The binding site on this bacterial ABM domain-containing protein poses a mixed chemical problem. It is largely helical, and its small and polar side chains lie among a few hydrophobic groups and several charges. A binder has to cover this surface while finding partners for the polar groups it buries. The binder here is an antibody Fv. All structures and effects described are computational predictions, not laboratory measurements.

Target sequence, possibly one domain of a larger protein: MILRVVHGAVPPEKKKAYVDFINTTLAPAIRKMPGCHFIYVAECVEKCHEHEVIYVSGWDSEEQCEAMDKTSIYQGAAVSAKSFYTHRYHDGALHIHYKTFAALE

Starting design: VH: QVQLQESGPGLVKPSETLSLTCSISGVSISDLFSSWIRQSPGKGLEWIGYIFSSGNTNYNPSLKSRLTISVDTSKNQFSLKITSVTAADTAVYYCASNEQDGEILSNYWGQGTPVTVSS VL: EIVLTQSPATLSVSPGGRASLSCRASQSDVKYVSWYQQKPGQAPRLVIYGTDNRATDISPRFSGSRSGTDFNLTISRMQSGDFAVYFCQQFYDIPFTFGQGTKLEIK

Numbering runs sequentially along each chain, not by an antibody scheme. Binder residues are marked heavy-chain or light-chain, and unmarked residues belong to the target.

In the starting model, heavy-chain Phe33, Tyr50 and Phe52 and light-chain Phe96 gather around target Gly76. Heavy-chain CDR-H3 reaches Met33 and Pro34, while light-chain Asp52 and Asp93 form salt bridges with Lys70 and Lys82, respectively. Each step modifies the parent, meaning the best design so far, and is compared with it.

## Step 1: heavy-chain S54K+N58H

Heavy-chain S54K+N58H, both in CDR-H2, is computed to be strongly unfavorable. Heavy-chain Ser54 packs against target Thr24 and hydrogen-bonds to Thr25, whereas the long lysine finds no stable partner. The histidine turns a marginal contact into a hydrogen bond with Ser80, but heavy-chain Tyr50 loses its own bond to that serine. Either replacement could be responsible, and neither is kept.

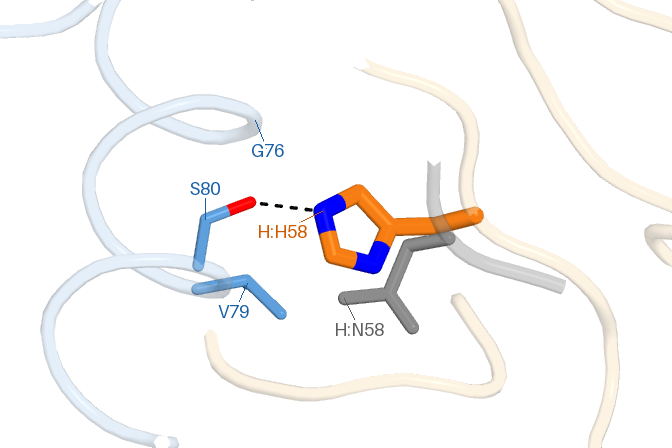
Heavy-chain N58H near target Gly76, Val79 and Ser80, with the old side chain in gray, the new one in orange and target residues in blue. These views use one predicted model apiece and draw its polar contacts as dashes; the text counts only contacts that most of the models share.

## Step 2: light-chain G50T

Light-chain G50T, in CDR-L2, underperforms badly in silico. The glycine only grazes target Lys70, and the threonine variant cannot be placed reliably on the target. So faint a contact does not explain the result, though a branched side chain may crowd the loop or strain its backbone.

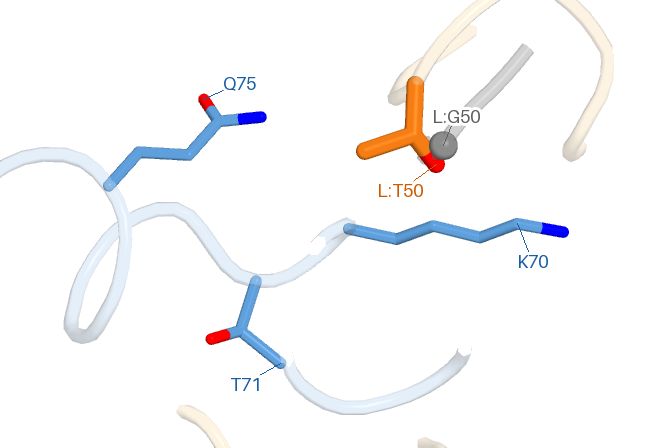
Light-chain G50T beside target Lys70, Thr71 and Gln75.

## Step 3: heavy-chain F52I with light-chain Y32K

Heavy-chain F52I + light-chain Y32K is predicted to be very harmful. In the parent, the CDR-H2 phenylalanine lies against target Thr25, Gly76 and Ala77, and the CDR-L1 tyrosine against Asp69 and Lys70. With both rings gone, no dependable binding arrangement emerges, and this step cannot separate the two losses.

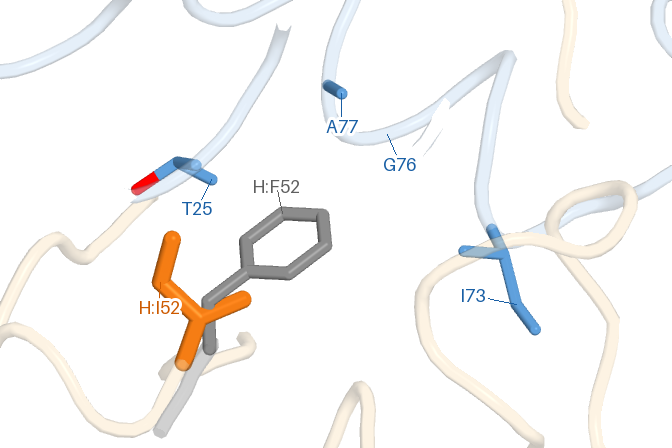
Heavy-chain F52I laid onto the parent's pose, with target Thr25, Ile73, Gly76 and Ala77.

## Step 4: heavy-chain N56D with light-chain Y32R

In silico, heavy-chain N56D + light-chain Y32R underperforms by a wide margin. The CDR-H2 aspartate retains the asparagine's contact with target Phe21 and adds hydrogen bonds to Thr24 and Thr25. The arginine, however, gives up the tyrosine's packing on Asp69 and Lys70 and merely brushes Gln75. The binder also shifts, so the new bonds come with a rearranged interface.

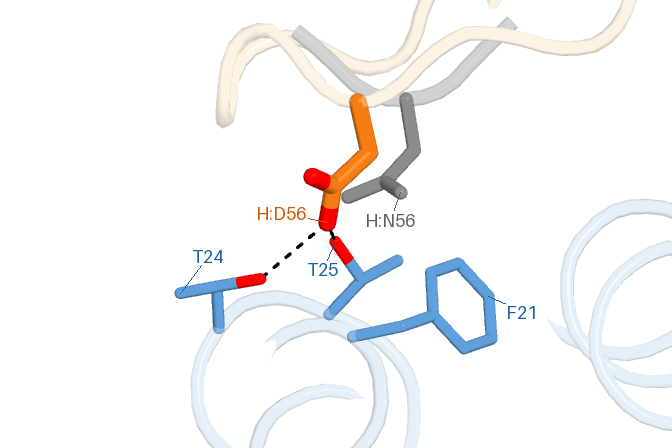
Heavy-chain N56D with target Phe21, Thr24 and Thr25.

## Step 5: heavy-chain S54L with light-chain F91W

The pair heavy-chain S54L + light-chain F91W is computed to be unfavorable. Leucine, like lysine before it, loses the serine's contacts with target Thr24 and Thr25. The CDR-L3 tryptophan covers the same Ser72 and Gln75 as the phenylalanine, while heavy-chain Phe52 moves off Gly76. A short hydroxyl side chain may suit the two threonines best, although neither serine replacement is tested alone.

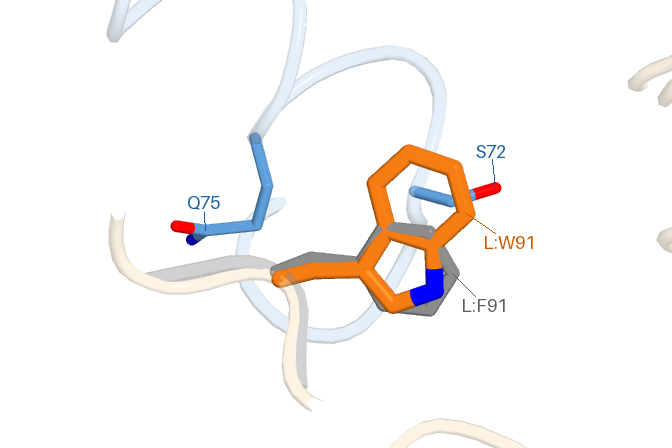
Light-chain F91W against target Ser72 and Gln75.

## Step 6: light-chain F96K

Light-chain F96K, in CDR-L3, is predicted to be harmless, though no improvement. The ring rests on target Gly76 and Val79, and the lysine makes no lasting contact. Light-chain Phe91 now reaches Gly76 and light-chain Tyr49 meets Lys70, which may compensate, although heavy-chain Asn98 lets go of Ser72 and Ile73. The starting design remains the parent.

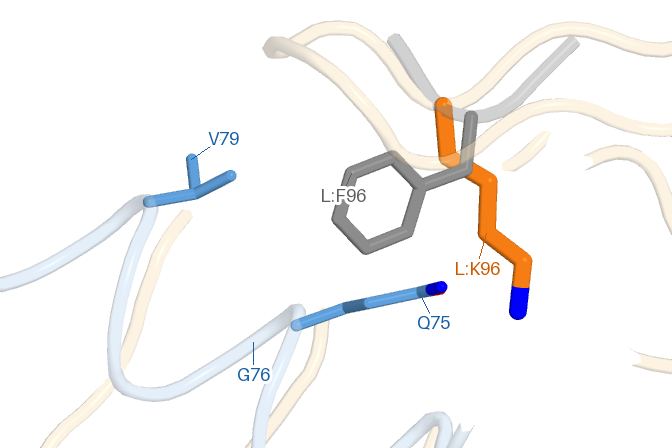
Light-chain F96K near target Gln75, Gly76 and Val79.

## Step 7: heavy-chain T57W+Q100L

Heavy-chain T57W+Q100L outperforms the parent in silico. The CDR-H3 leucine keeps the glutamine's contact with target Met33 and adds Thr71, and nearby heavy-chain Leu105 settles against Ile73. In CDR-H2, the threonine hardly reaches Ser80 and the tryptophan has no consistent target contact. Better nonpolar packing around the methionine is a plausible explanation, but an indirect effect of the tryptophan cannot be excluded. Both replacements enter the new parent.

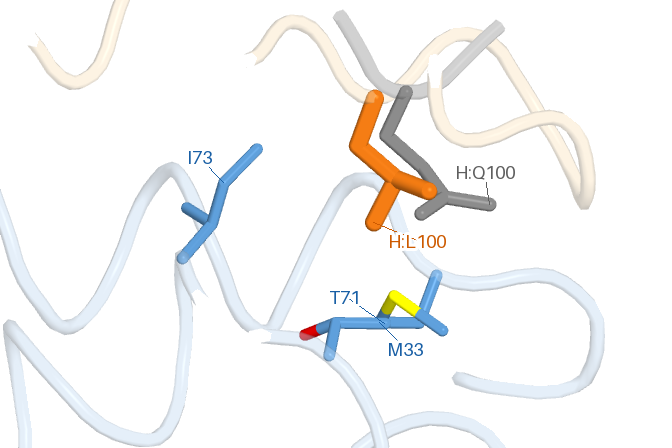
Heavy-chain Q100L with target Met33, Thr71 and Ile73.

## Step 8: heavy-chain N56F

The prediction for heavy-chain N56F is harmful. In the current parent, the asparagine touches target Phe21 and hydrogen-bonds to Ser80. Phenylalanine packs on Phe21 and Asp20 but cannot make that bond, and the salt bridge from light-chain Asp93 to Lys82 also disappears. The added hydrophobic surface apparently does not repay these polar losses.

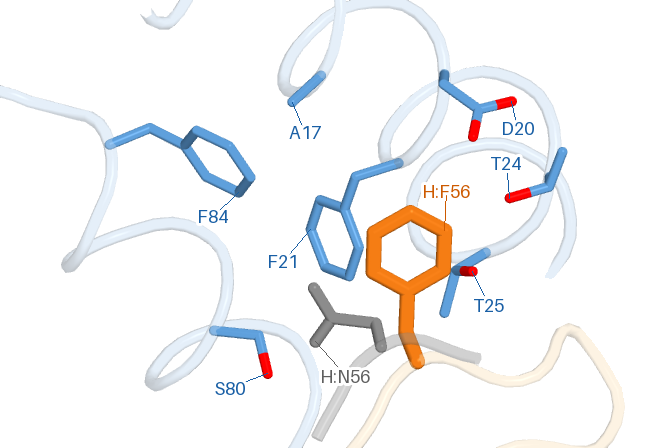
Heavy-chain N56F among target residues including Asp20, Phe21 and Ser80.

## Step 9: heavy-chain F52L with light-chain Y92V

Heavy-chain F52L + light-chain Y92V is computed to be highly unfavorable. The CDR-L3 tyrosine only skims target Gln75, Val79 and Lys82, whereas the phenylalanine sits firmly on Thr25, Gly76 and Ala77. Suspicion therefore falls on the leucine, but the modelled complex is too uncertain to show what either new side chain does.

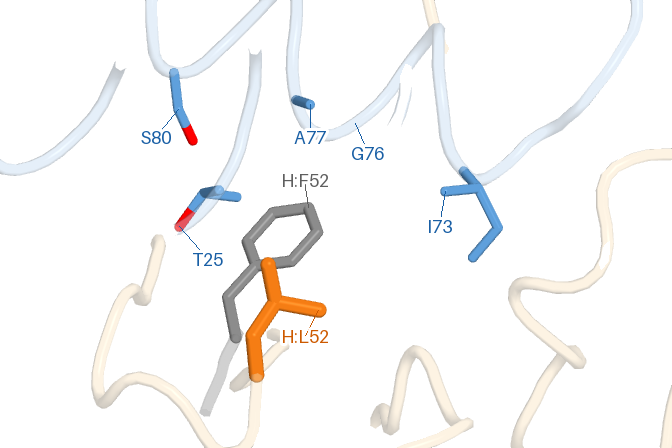
Heavy-chain F52L with target Thr25, Ile73, Gly76, Ala77 and Ser80.

## Step 10: heavy-chain F52I+L105N

Heavy-chain F52I+L105N falls far short of the parent in silico. Besides removing the ring over target Gly76, it puts a polar amide in place of the CDR-H3 leucine that contacts Ile73. Again no trustworthy pose results, so the asparagine's own effect is unknown.

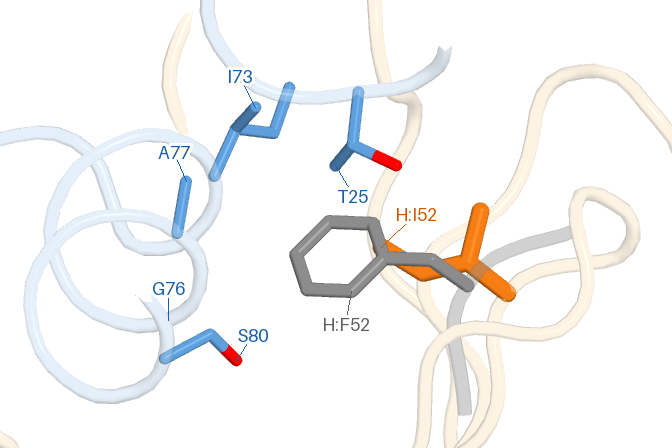
Heavy-chain F52I near target Thr25, Ile73, Gly76, Ala77 and Ser80.

## Step 11: heavy-chain Y50W

Heavy-chain Y50W, in CDR-H2, is predicted to be severely harmful. The tyrosine packs on target Gly76 and hydrogen-bonds to its backbone, as well as to the backbone and side chain of Ser80. Tryptophan keeps only the packing, and heavy-chain Phe33 and Phe52 both lose Gly76. Ser80 also trades its bond with heavy-chain Asn56 for one with heavy-chain Asn58. The position seems to need the hydroxyl and to have little room for a larger ring.

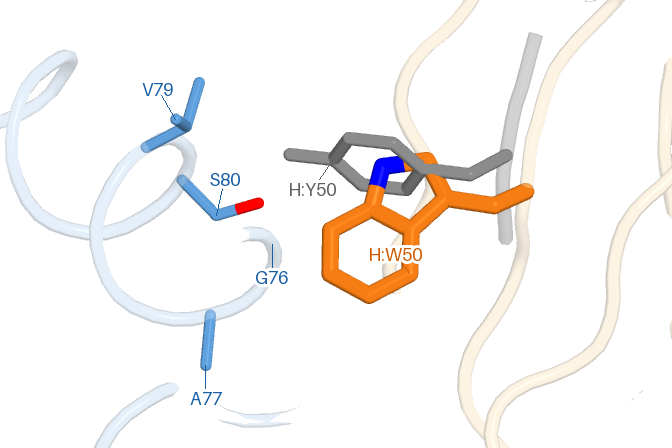
Heavy-chain Y50W with target Gly76, Ala77, Val79 and Ser80.

## Step 12: heavy-chain F52I

On its own, heavy-chain F52I is computed to be strongly unfavorable. The model again fails to settle on a binding position, so this replacement could by itself account for steps 3 and 10. Target Gly76 and Ala77 offer a low, flat patch of helix, which a planar ring probably covers better than a branched aliphatic group.

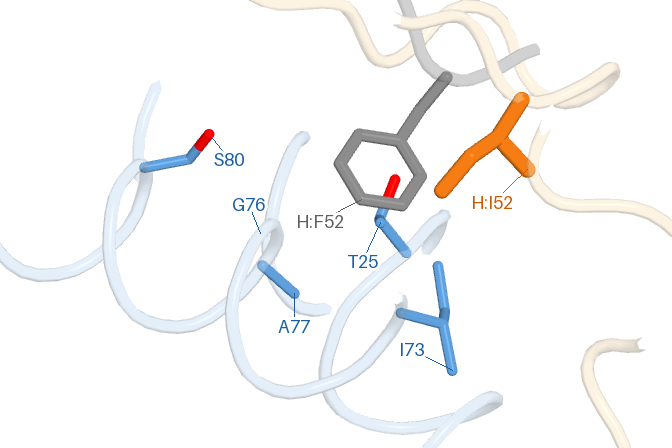
The single replacement heavy-chain F52I beside target Thr25, Ile73, Gly76, Ala77 and Ser80.

## Step 13: heavy-chain F52T+N98W

Heavy-chain F52T+N98W heavily underperforms the parent in silico. The small threonine leaves target Gly76 and Ala77 and scarcely meets Thr25, and neighboring heavy-chain Ser54 and Asn56 lose their hydrogen bonds. The CDR-H3 tryptophan packs on Ser72 and Ile73 but lacks the asparagine's bond to Ser72. Losing the phenylalanine may be explanation enough, leaving the tryptophan's share unclear.

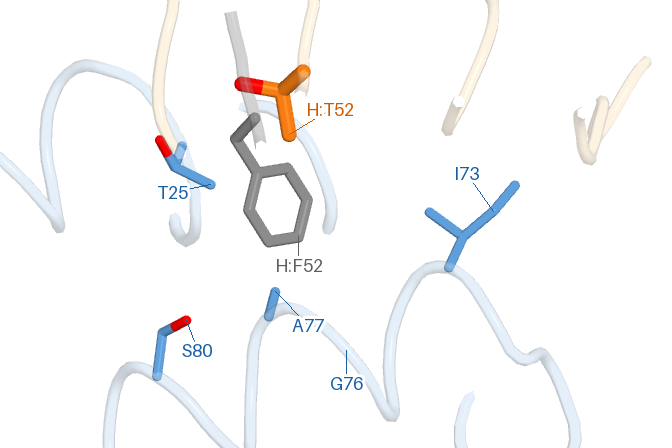
Heavy-chain F52T with target Thr25, Ile73, Gly76, Ala77 and Ser80.

## Step 14: light-chain Y32N+F96L

Light-chain Y32N+F96L is predicted to be harmful. The asparagine has only glancing contact with target Lys70 and Gln75, and light-chain Asn53 loses its hydrogen bond to Lys70. The leucine holds neither Gly76 nor Val79, though light-chain Ile94 takes over the valine. Because step 6 tolerates removal of the phenylalanine, the missing tyrosine is the likelier cause.

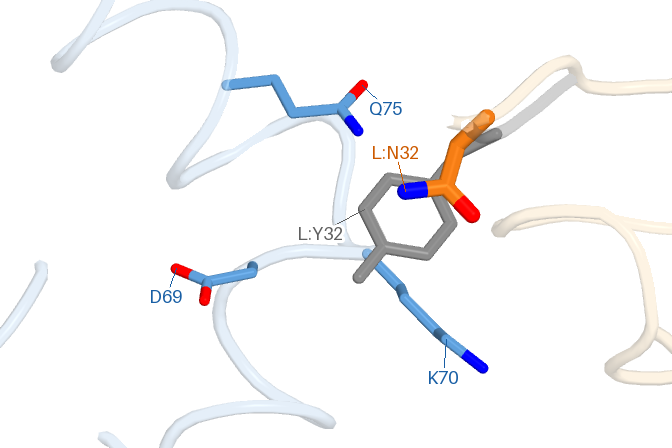
Light-chain Y32N near target Asp69, Lys70 and Gln75.

## Step 15: light-chain Y32Q

The computed effect of light-chain Y32Q is sharply unfavorable. The variant has no convincing placement on the target. Together with the lysine, arginine and asparagine variants, this suggests that Asp69 and Lys70, despite their charges, are better served by a broad ring against their nonpolar atoms. The contacts do not explain why step 14 suffers less.

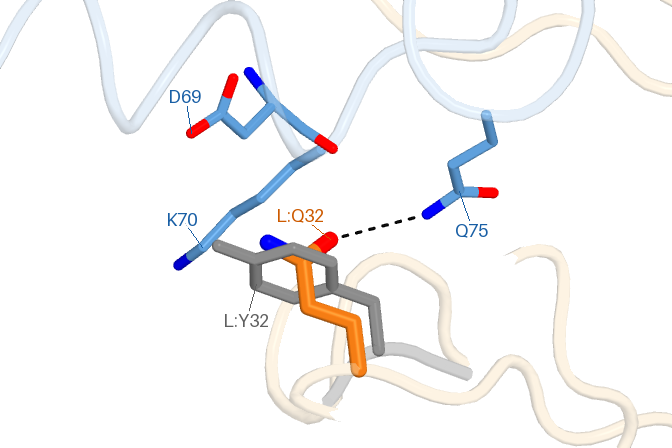
Light-chain Y32Q with target Asp69, Lys70 and Gln75.

## Step 16: light-chain F91Q

Light-chain F91Q is predicted to be helpful. Glutamine preserves the packing on target Ser72 and Gln75 and adds a hydrogen bond to the Ser72 backbone, which neither phenylalanine nor tryptophan makes. Light-chain Tyr49 gains contact with Lys70 and the backbone of light-chain Tyr92 bonds to Lys82, while heavy-chain Leu105 leaves Ile73. An amide that both packs and bonds appears to suit this polar spot, and the replacement is kept.

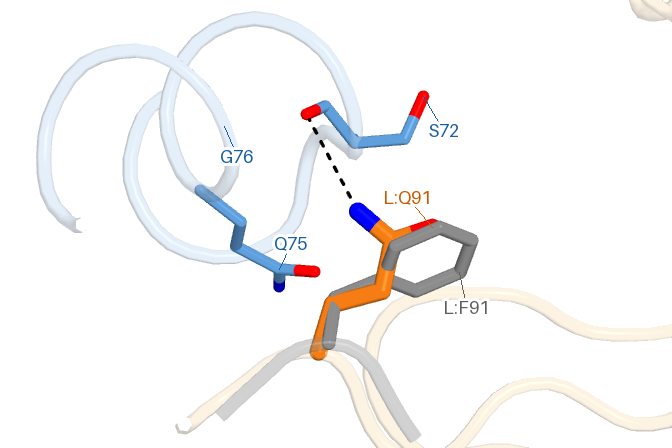
Light-chain F91Q with target Ser72, Gln75 and Gly76.

## What the target favors

The best design combines heavy-chain T57W+Q100L with light-chain F91Q. It outperforms the starting design in silico, and its interface is modelled with confidence.

Final design: VH: QVQLQESGPGLVKPSETLSLTCSISGVSISDLFSSWIRQSPGKGLEWIGYIFSSGNWNYNPSLKSRLTISVDTSKNQFSLKITSVTAADTAVYYCASNELDGEILSNYWGQGTPVTVSS VL: EIVLTQSPATLSVSPGGRASLSCRASQSDVKYVSWYQQKPGQAPRLVIYGTDNRATDISPRFSGSRSGTDFNLTISRMQSGDFAVYFCQQQYDIPFTFGQGTKLEIK

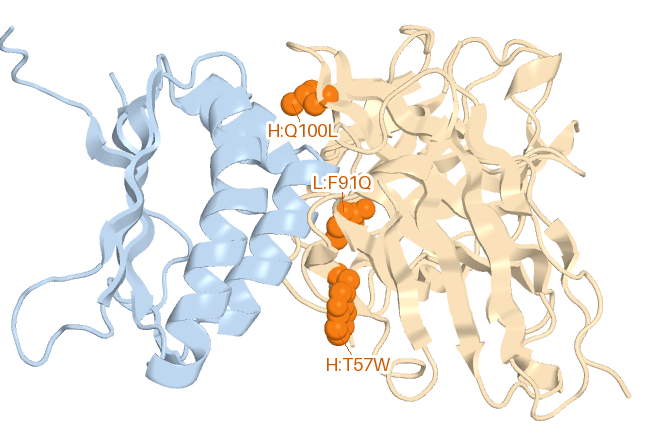
The whole final complex, with the target in pale blue, the binder in pale orange and side chains that differ from the start as orange spheres.

The predictions favor keeping three aromatic residues: heavy-chain Phe52 over target Thr25, Gly76 and Ala77, heavy-chain Tyr50 with its hydrogen bonds to Gly76 and Ser80, and light-chain Tyr32 against Asp69 and Lys70. Light-chain Phe96 appears more dispensable.

Around these rings, they favor compact polar side chains: light-chain Gln91 at the Ser72 backbone, heavy-chain Asn56 at Ser80 and, less certainly, heavy-chain Ser54 at Thr25. Leucine at heavy-chain position 100 appears to suit Met33, although its benefit is seen only together with heavy-chain Trp57. The final model retains both salt bridges, to Lys70 and Lys82, but no step tests them directly.

The replacements to avoid, on these predictions, are aliphatic or small residues at heavy-chain position 52, flexible polar or positively charged ones at light-chain position 32, threonine at light-chain Gly50, and larger rings that cost hydrogen bonds at heavy-chain positions 50 and 56.